# Editing a minibinder against a VOC domain-containing protein

The target is a VOC domain-containing protein.

Target sequence: MSNPACLISAVTYRDPKAALAWLEAAFGFELVFLIEGEDASVAHAEMSHGASRVMIGGEWSPAHASPASIGGKTTQTIHIYIEGDVDAHCQTAAAAGAEIVEPPATQFYGARTYRCRDLEGHLWTVSADVETVSVEEMEKRSGLKITVAKG

Starting binder: GMTPEEREEEEERRMLSISFKFAFDDLLEKLAYAKKQGDDDDAYYTKRLAIGLLEKGLELGLLSKEEVEERMEALFEVFFAKF

Here is the predicted structure of the unmutated complex.
Amino acid sequence: MSNPACLISAVTYRDPKAALAWLEAAFGFELVFLIEGEDASVAHAEMSHGASRVMIGGEWSPAHASPASIGGKTTQTIHIYIEGDVDAHCQTAAAAGAEIVEPPATQFYGARTYRCRDLEGHLWTVSADVETVSVEEMEKRSGLKITVAKG
Amino acid sequence: GMTPEEREEEEERRMLSISFKFAFDDLLEKLAYAKKQGDDDDAYYTKRLAIGLLEKGLELGLLSKEEVEERMEALFEVFFAKF
């Protein structure tokens, strides 16, 4: 019996329908479930990336705001892992209009990553593992003290 | 046992069942907000969407009769609640 994901983000957009199309084009997310209102508004939407899901919604209450509505600030960064070429993924996202904040680079922990803002300013980090790095080696590369909790 | 195709279809249906439940919870929260704001038009519209969702879920076998009945009760409790 497989467990579904126990934590799912709901990402708020001024224009959630445009966001659905963009996330598909830029990140390859797939629309899983969409409930539209009479005015073609998005009442509920879910997209998938592999076994993971994200919910996409509008600004339906004062507590739900896009970065576009609050001066470009966000309170989270959403991280996605891919099994492909991170550099090519970045090129596709940029071609779709993403603002590349941190271009592709290999991190001290062995993942190749880039970071971008989507069309409404949400922050996304896209990563793929390219090297297995021991905790000891990570400490050497970074100068950090790293503690790994047992699971 | 199940074939690979049958296992994939069962998992897909299970995921969709979960999506129906998420969608209901989302609509219920939106209904509560509409009721709190006194937005009768939005409340009626949201309630109608939620009922339709539950009926479709039952029709497709994605929600059990018990799951629908439980949620329908919660829906009407929120719709008729005093805010």

The structures and binding effects described here may be plausible, but all are computed and none is measured.

## M15Y/L53F

With M15Y/L53F, computed binding goes down relative to the starting design, our initial reference. In that design, binder M15 rests against target R53, and L53, on the binder's second helix, against target I35. Rigid aromatic rings may fit these spots less easily, but the variant cannot be placed reliably enough to tell. Both edits are dropped.

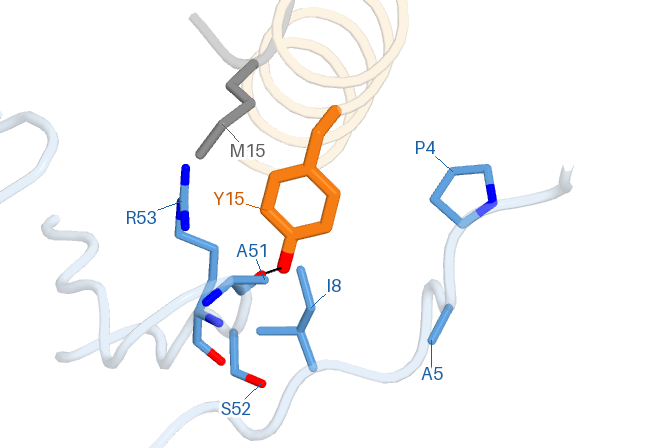
M15Y near target A51 and R53, with the old side chain gray, the new one orange and target residues blue. Throughout, dashed lines are the polar contacts of just the one model drawn; a bond that most other predictions lack is treated as absent in the text.

## E11K/S19K/K30L

The modelled interface deteriorates sharply with E11K/S19K/K30L, and no dependable binding mode emerges. All three sites lie on the binder's first helix. E11 only grazes the target, whereas S19 hydrogen-bonds to target E46 and R53 beside F33, and K30 hydrogen-bonds to the target's A43 backbone. A long lysine could crowd the serine's site, and leucine's side chain cannot donate a hydrogen bond.

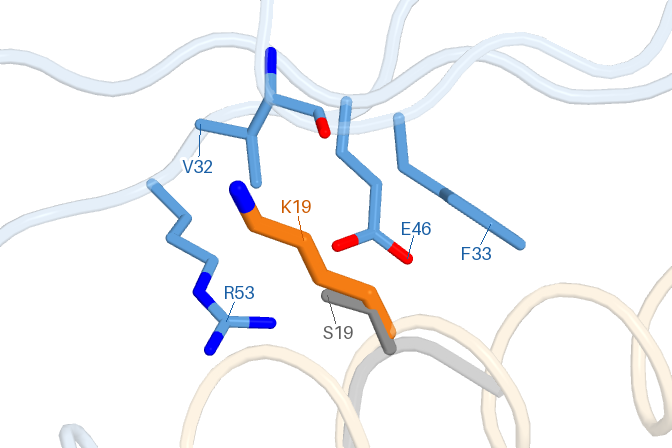
S19K overlaid on the reference pose, near target F33, E46 and R53.

## E29F/Y45V

E29F/Y45V leaves computed binding about the same, and the reference stays. Phenylalanine at binder position 29 lies against target W60, as the glutamate did, while V45 gives up the tyrosine's contact with target E38. Either both changes matter little or they offset each other.

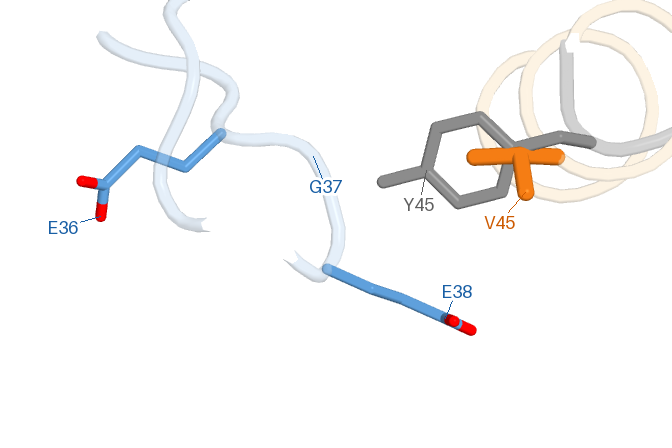
Y45V beside target E36, G37 and E38.

## F20M/L53F

The F20M/L53F variant underperforms in silico. Binder M20 still meets target F33, and binder F53 still meets target I35, now joined by binder L49. The contacts don't explain the decline, although flexible methionine may be a poorer partner than phenylalanine for an aromatic ring.

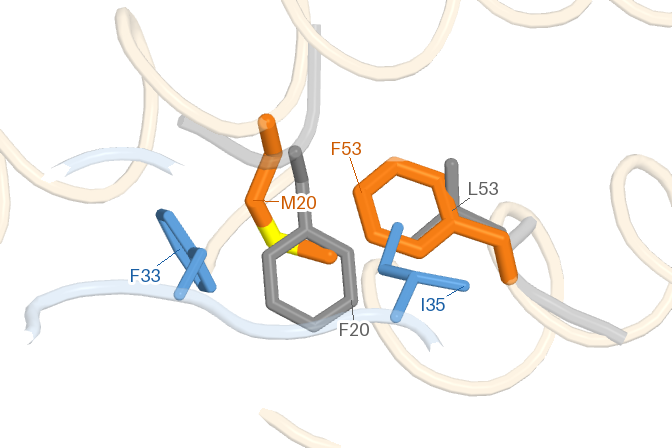
L53F and F20M with target F33 and I35.

## F20M/K30L

F20M/K30L is predicted to diminish binding greatly, leaving the binder's placement uncertain. It removes both the ring that sat against target F33 and the amine that bonded to the target's A43 backbone near W60. Both variants containing K30L have fared very poorly, which casts suspicion on losing that hydrogen bond, though neither isolates the edit.

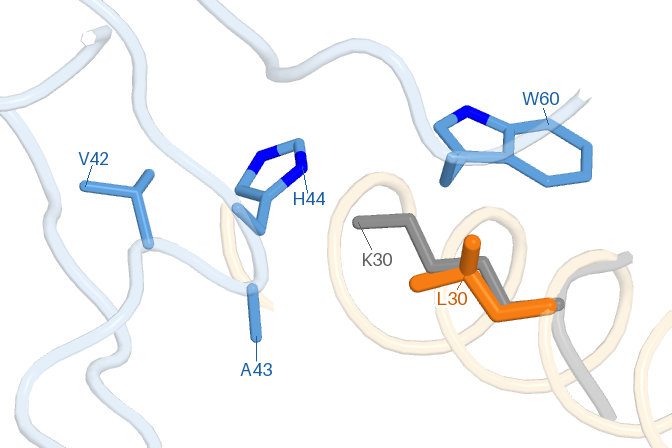
K30L near target A43, H44 and W60.

## S19G/L27R/L53V

Computed binding goes down steeply for S19G/L27R/L53V, which yields no trustworthy pose. Glycine removes the binder hydroxyl that reached target E46 and R53. Arginine puts a charge where binder L27 skimmed target A43, and valine shortens the side chain facing target I35. Disrupted hydrophobic packing is one possible cause, but the effects cannot be separated.

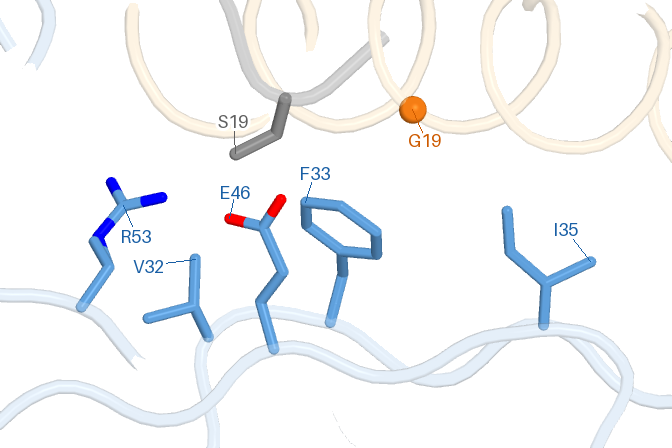
S19G near target F33, E46 and R53.

## R14K/F20K/D26A

R14K/F20K/D26A is expected to be a much weaker binder, and its position on the target is unresolved. The first edit is conservative and affects a marginal contact with target S2 and P4. The others look more disruptive: F20K puts a charge against the hydrophobic target F33, and D26A deletes the carboxylate that hydrogen-bonded to target H44.

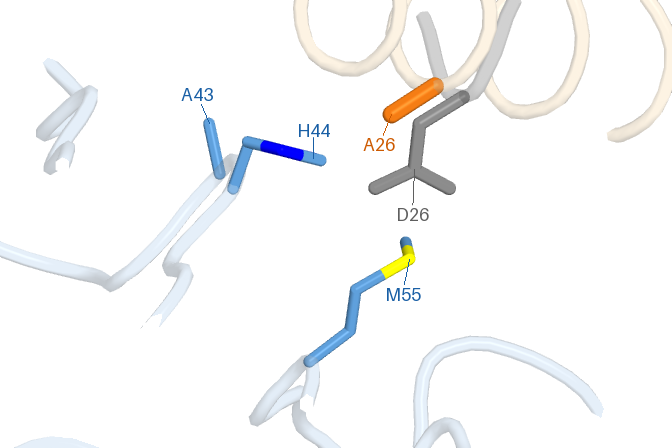
D26A superimposed on the reference pose, with target A43, H44 and M55.

## M15Q/Y33T/Y45N

M15Q/Y33T/Y45N makes the modelled interface deteriorate. The binder's Y33 spanned target loop residues W60, S61 and P62, whereas threonine reaches only W60. Binder Q15 hardly meets target R53, N45 has no stable contact, and unedited L16 loses its packing against target F33. Thinner coverage in several places probably adds up.

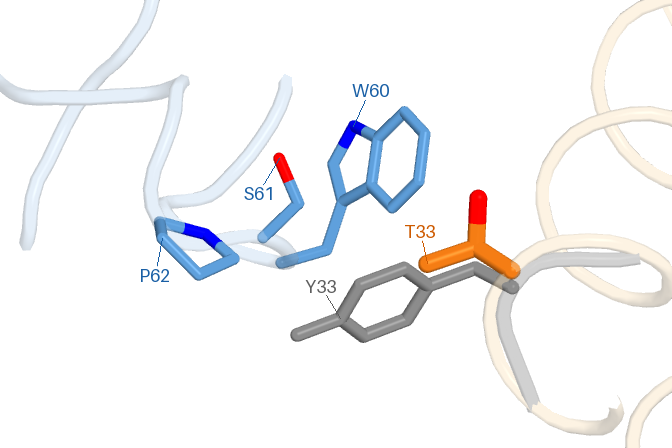
Y33T beside target W60, S61 and P62.

## F22Y/E29K

F22Y/E29K is predicted to diminish binding. Binder Y22 keeps the phenylalanine's contact with target I8 and adds M55, while K29 only brushes target W60, where glutamate had packed. The cost could come from that looser contact, or from placing a hydroxyl among hydrophobic side chains.

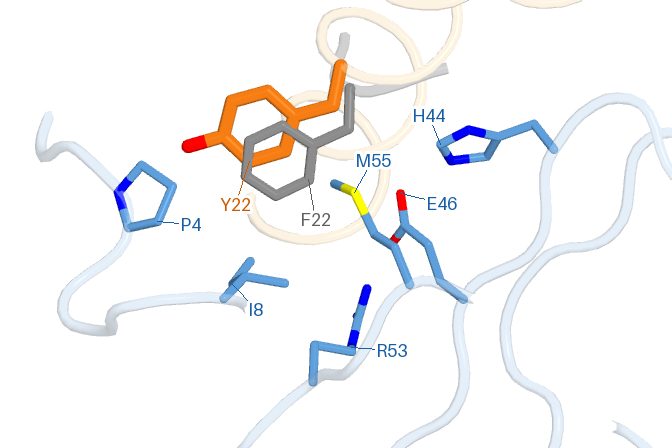
F22Y near target I8, H44 and M55.

## I18T/S19D/A23Y

I18T/S19D/A23Y underperforms badly in silico, with no convincing docked arrangement. Binder I18 had no regular partner, but A23 sat against target F33 and H44, where a tyrosine may simply not fit. S19D also brings a negative charge to a site next to target E46, although nearby target R53 could partly compensate.

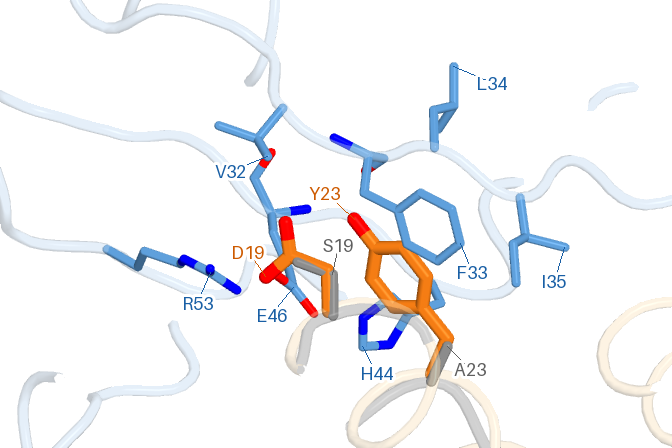
A23Y and S19D laid onto the reference pose, near target F33, H44, E46 and R53.

## L27E/L53Y

Computed binding goes down with L27E/L53Y, and the model cannot settle on a placement. These binder leucines faced target A43 and I35, respectively. A carboxylate and a bulky phenol may suit those nonpolar neighbors poorly. Every replacement of binder L53 so far belongs to a losing variant, though always alongside other edits.

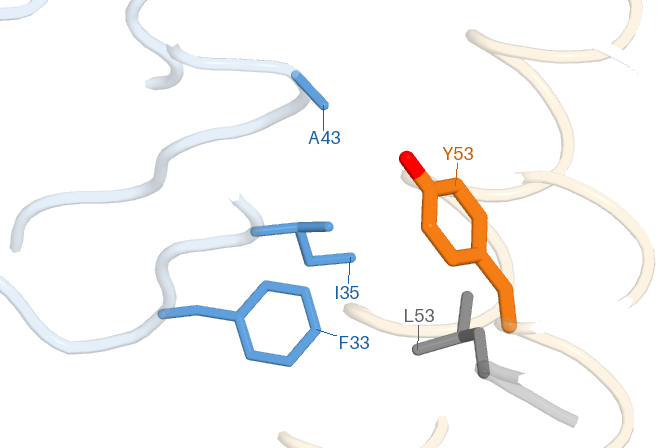
L53Y with target F33, I35 and A43.

## R14Y/F20M/Y33I

For R14Y/F20M/Y33I, the modelled interface deteriorates severely and the pose becomes unreliable. Binder R14 was peripheral, but the other edits remove the aromatic rings facing target F33 and the target's W60 loop. Methionine and isoleucine remain hydrophobic, so the broad, flat shape of those rings may be what matters.

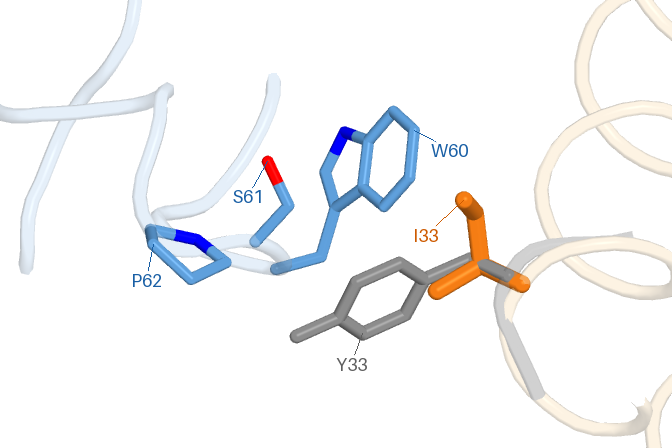
Y33I near target W60, S61 and P62.

## E29A/K30Q

E29A/K30Q outperforms the reference in silico and takes its place. Binder A29 and Q30 both lie against target W60, and the glutamine amide preserves the hydrogen bond to the target's A43 backbone. With the same partners as before, the contacts offer no clear explanation. Neutral residues may be cheaper to bury beside tryptophan, and alanine favors a helix.

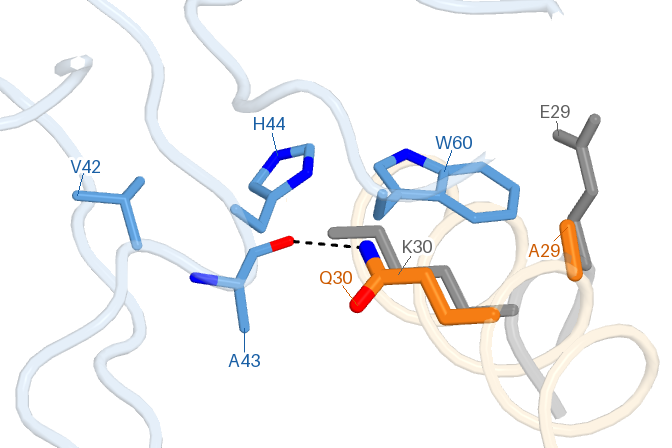
K30Q and E29A near target A43 and W60.

## R14A/Q30L

Against the new reference, R14A/Q30L is expected to be a weaker binder. Binder L30 packs against target A43 and W60 but loses the backbone hydrogen bond. A14 gives up a faint contact with target M1, while binder M15 picks up target P4. The missing bond is the likelier cause, consistent with both K30L variants.

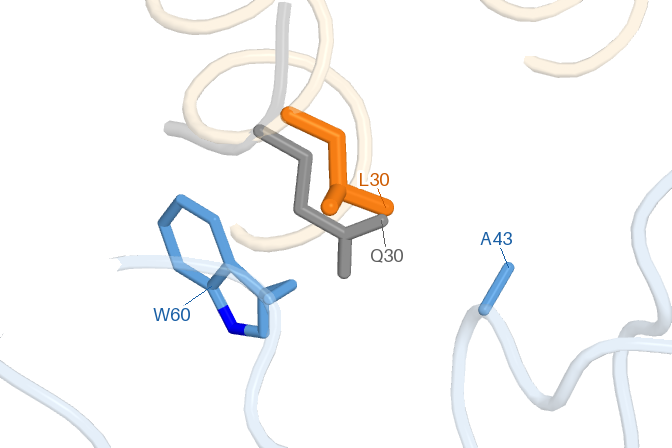
Q30L beside target A43 and W60.

## S19G/Y45D/E69D

S19G/Y45D/E69D is predicted to boost binding greatly, and it becomes the reference. The local contacts hardly account for this: binder G19 loses the hydrogen bonds to target E46 and R53, D45 sits near the like-charged target E38, and D69, on the third helix, has no steady target partner.

Elsewhere, binder R14 and I18 gain packing against target P4, and binder L49 against target E36. Smaller side chains may let the helices settle differently. S19G also appeared in the poorly performing S19G/L27R/L53V, so its companion edits or the background evidently matter.

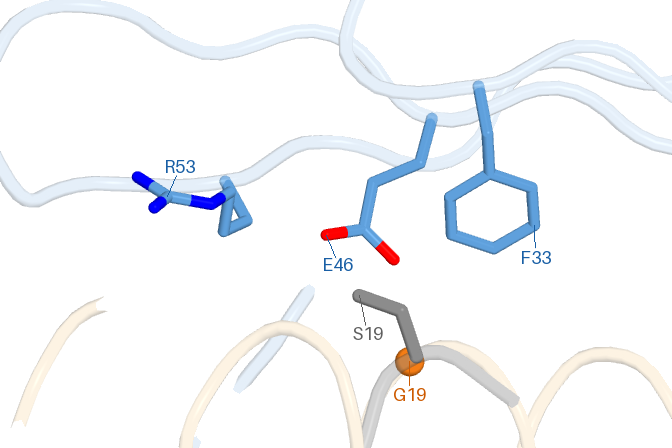
S19G with target F33, E46 and R53.

## G1S/E6P/A29D

With G1S/E6P/A29D, computed binding is essentially unchanged, so these edits are not kept. Binder positions 1 and 6 have no lasting target contact before or after. D29 meets target W60 as alanine did, and binder I18 loses its contact with target P4. Position 29 apparently tolerates a charge, which argues against neutrality there explaining the earlier gain.

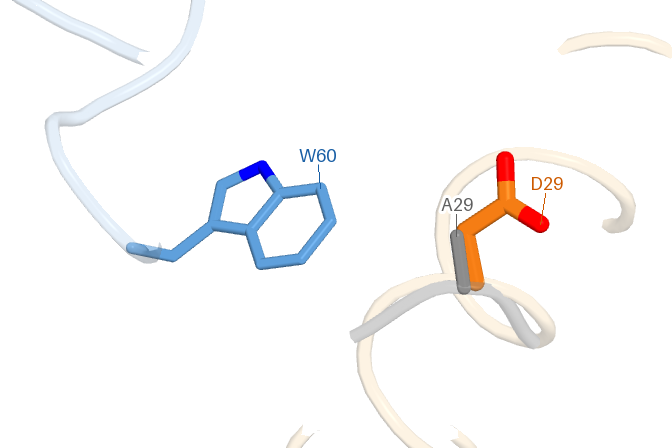
A29D next to target W60.

## L16Y/Q30F/Y33M

L16Y/Q30F/Y33M sends computed binding far down, and no credible pose remains. Tyrosine adds bulk where binder L16 touched target F33. Phenylalanine at binder position 30 cannot supply the hydrogen bond to target A43, and M33 lacks the ring that covered target W60 through P62. Those last two losses echo earlier setbacks, but any of the edits could contribute.

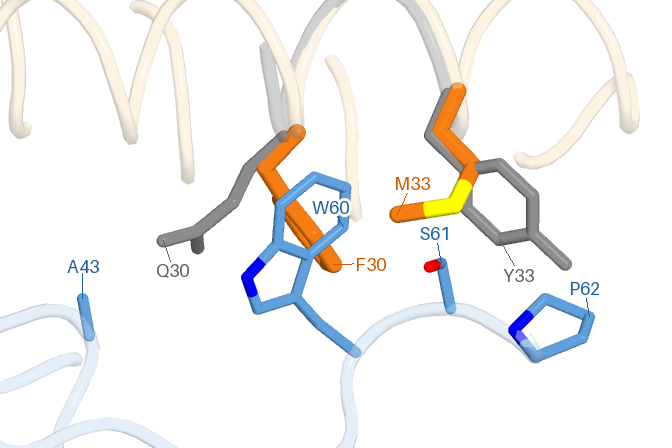
Q30F and Y33M overlaid on the reference pose, near target A43, W60, S61 and P62.

## M15R/L16T/T46M

The modelled interface improves with M15R/L16T/T46M, and all three edits are kept. Binder R15 retains methionine's packing against target R53, and also lies against target A51 and hydrogen-bonds to its backbone. Binder T16 trades leucine's contact with target F33 for a hydrogen bond to R53. Neither threonine nor methionine at binder position 46 engages the target consistently. The new polar contacts plausibly explain the gain, though no edit is tested alone.

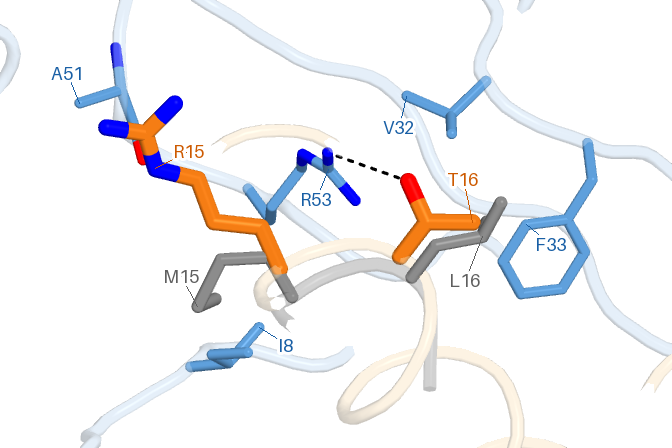
M15R and L16T near target F33, A51 and R53.

## The resulting design

That last variant is the best overall. It carries M15R/L16T/S19G/E29A/K30Q/Y45D/T46M/E69D, has a confidently modelled interface and is expected to be a much stronger binder than the starting design.

Final binder: GMTPEEREEEEERRRTSIGFKFAFDDLLAQLAYAKKQGDDDDAYDMKRLAIGLLEKGLELGLLSKEEVDERMEALFEVFFAKF

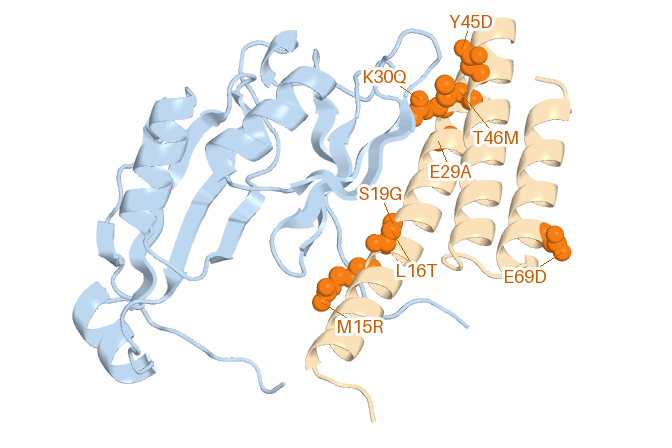
The final complex, with the target pale blue, the binder pale orange and side chains that differ from the start as orange spheres.

## What this target wants

The predictions favor a hydrophobic face laid across the target's strands, mostly by the binder's first helix. Binder F20 covers target F33, F22 meets I8 and M55, and a small A23 fits against F33 and H44. Binder leucines 27, 49 and 53 gather around target I35, while the ring of binder Y33 covers the target's W60 loop.

They also favor well-placed polar groups. Binder D26 bonds to target H44, and position 30 does best with a donor for the target's A43 backbone, such as glutamine. Binder R15 reaches the target's A51 backbone, and E12 and T16 engage target R53. Further out, binder K21 bonds to target N3, and R48 forms a salt bridge with target E38.

The changes to avoid, judging from these combined edits, are bulk at binder positions 19 and 23, charge at 20 or 27, a nonpolar side chain at 30, replacement of L53, and loss of the rings at 20 and 33. Binder positions 29 and 45 appear more forgiving in the models.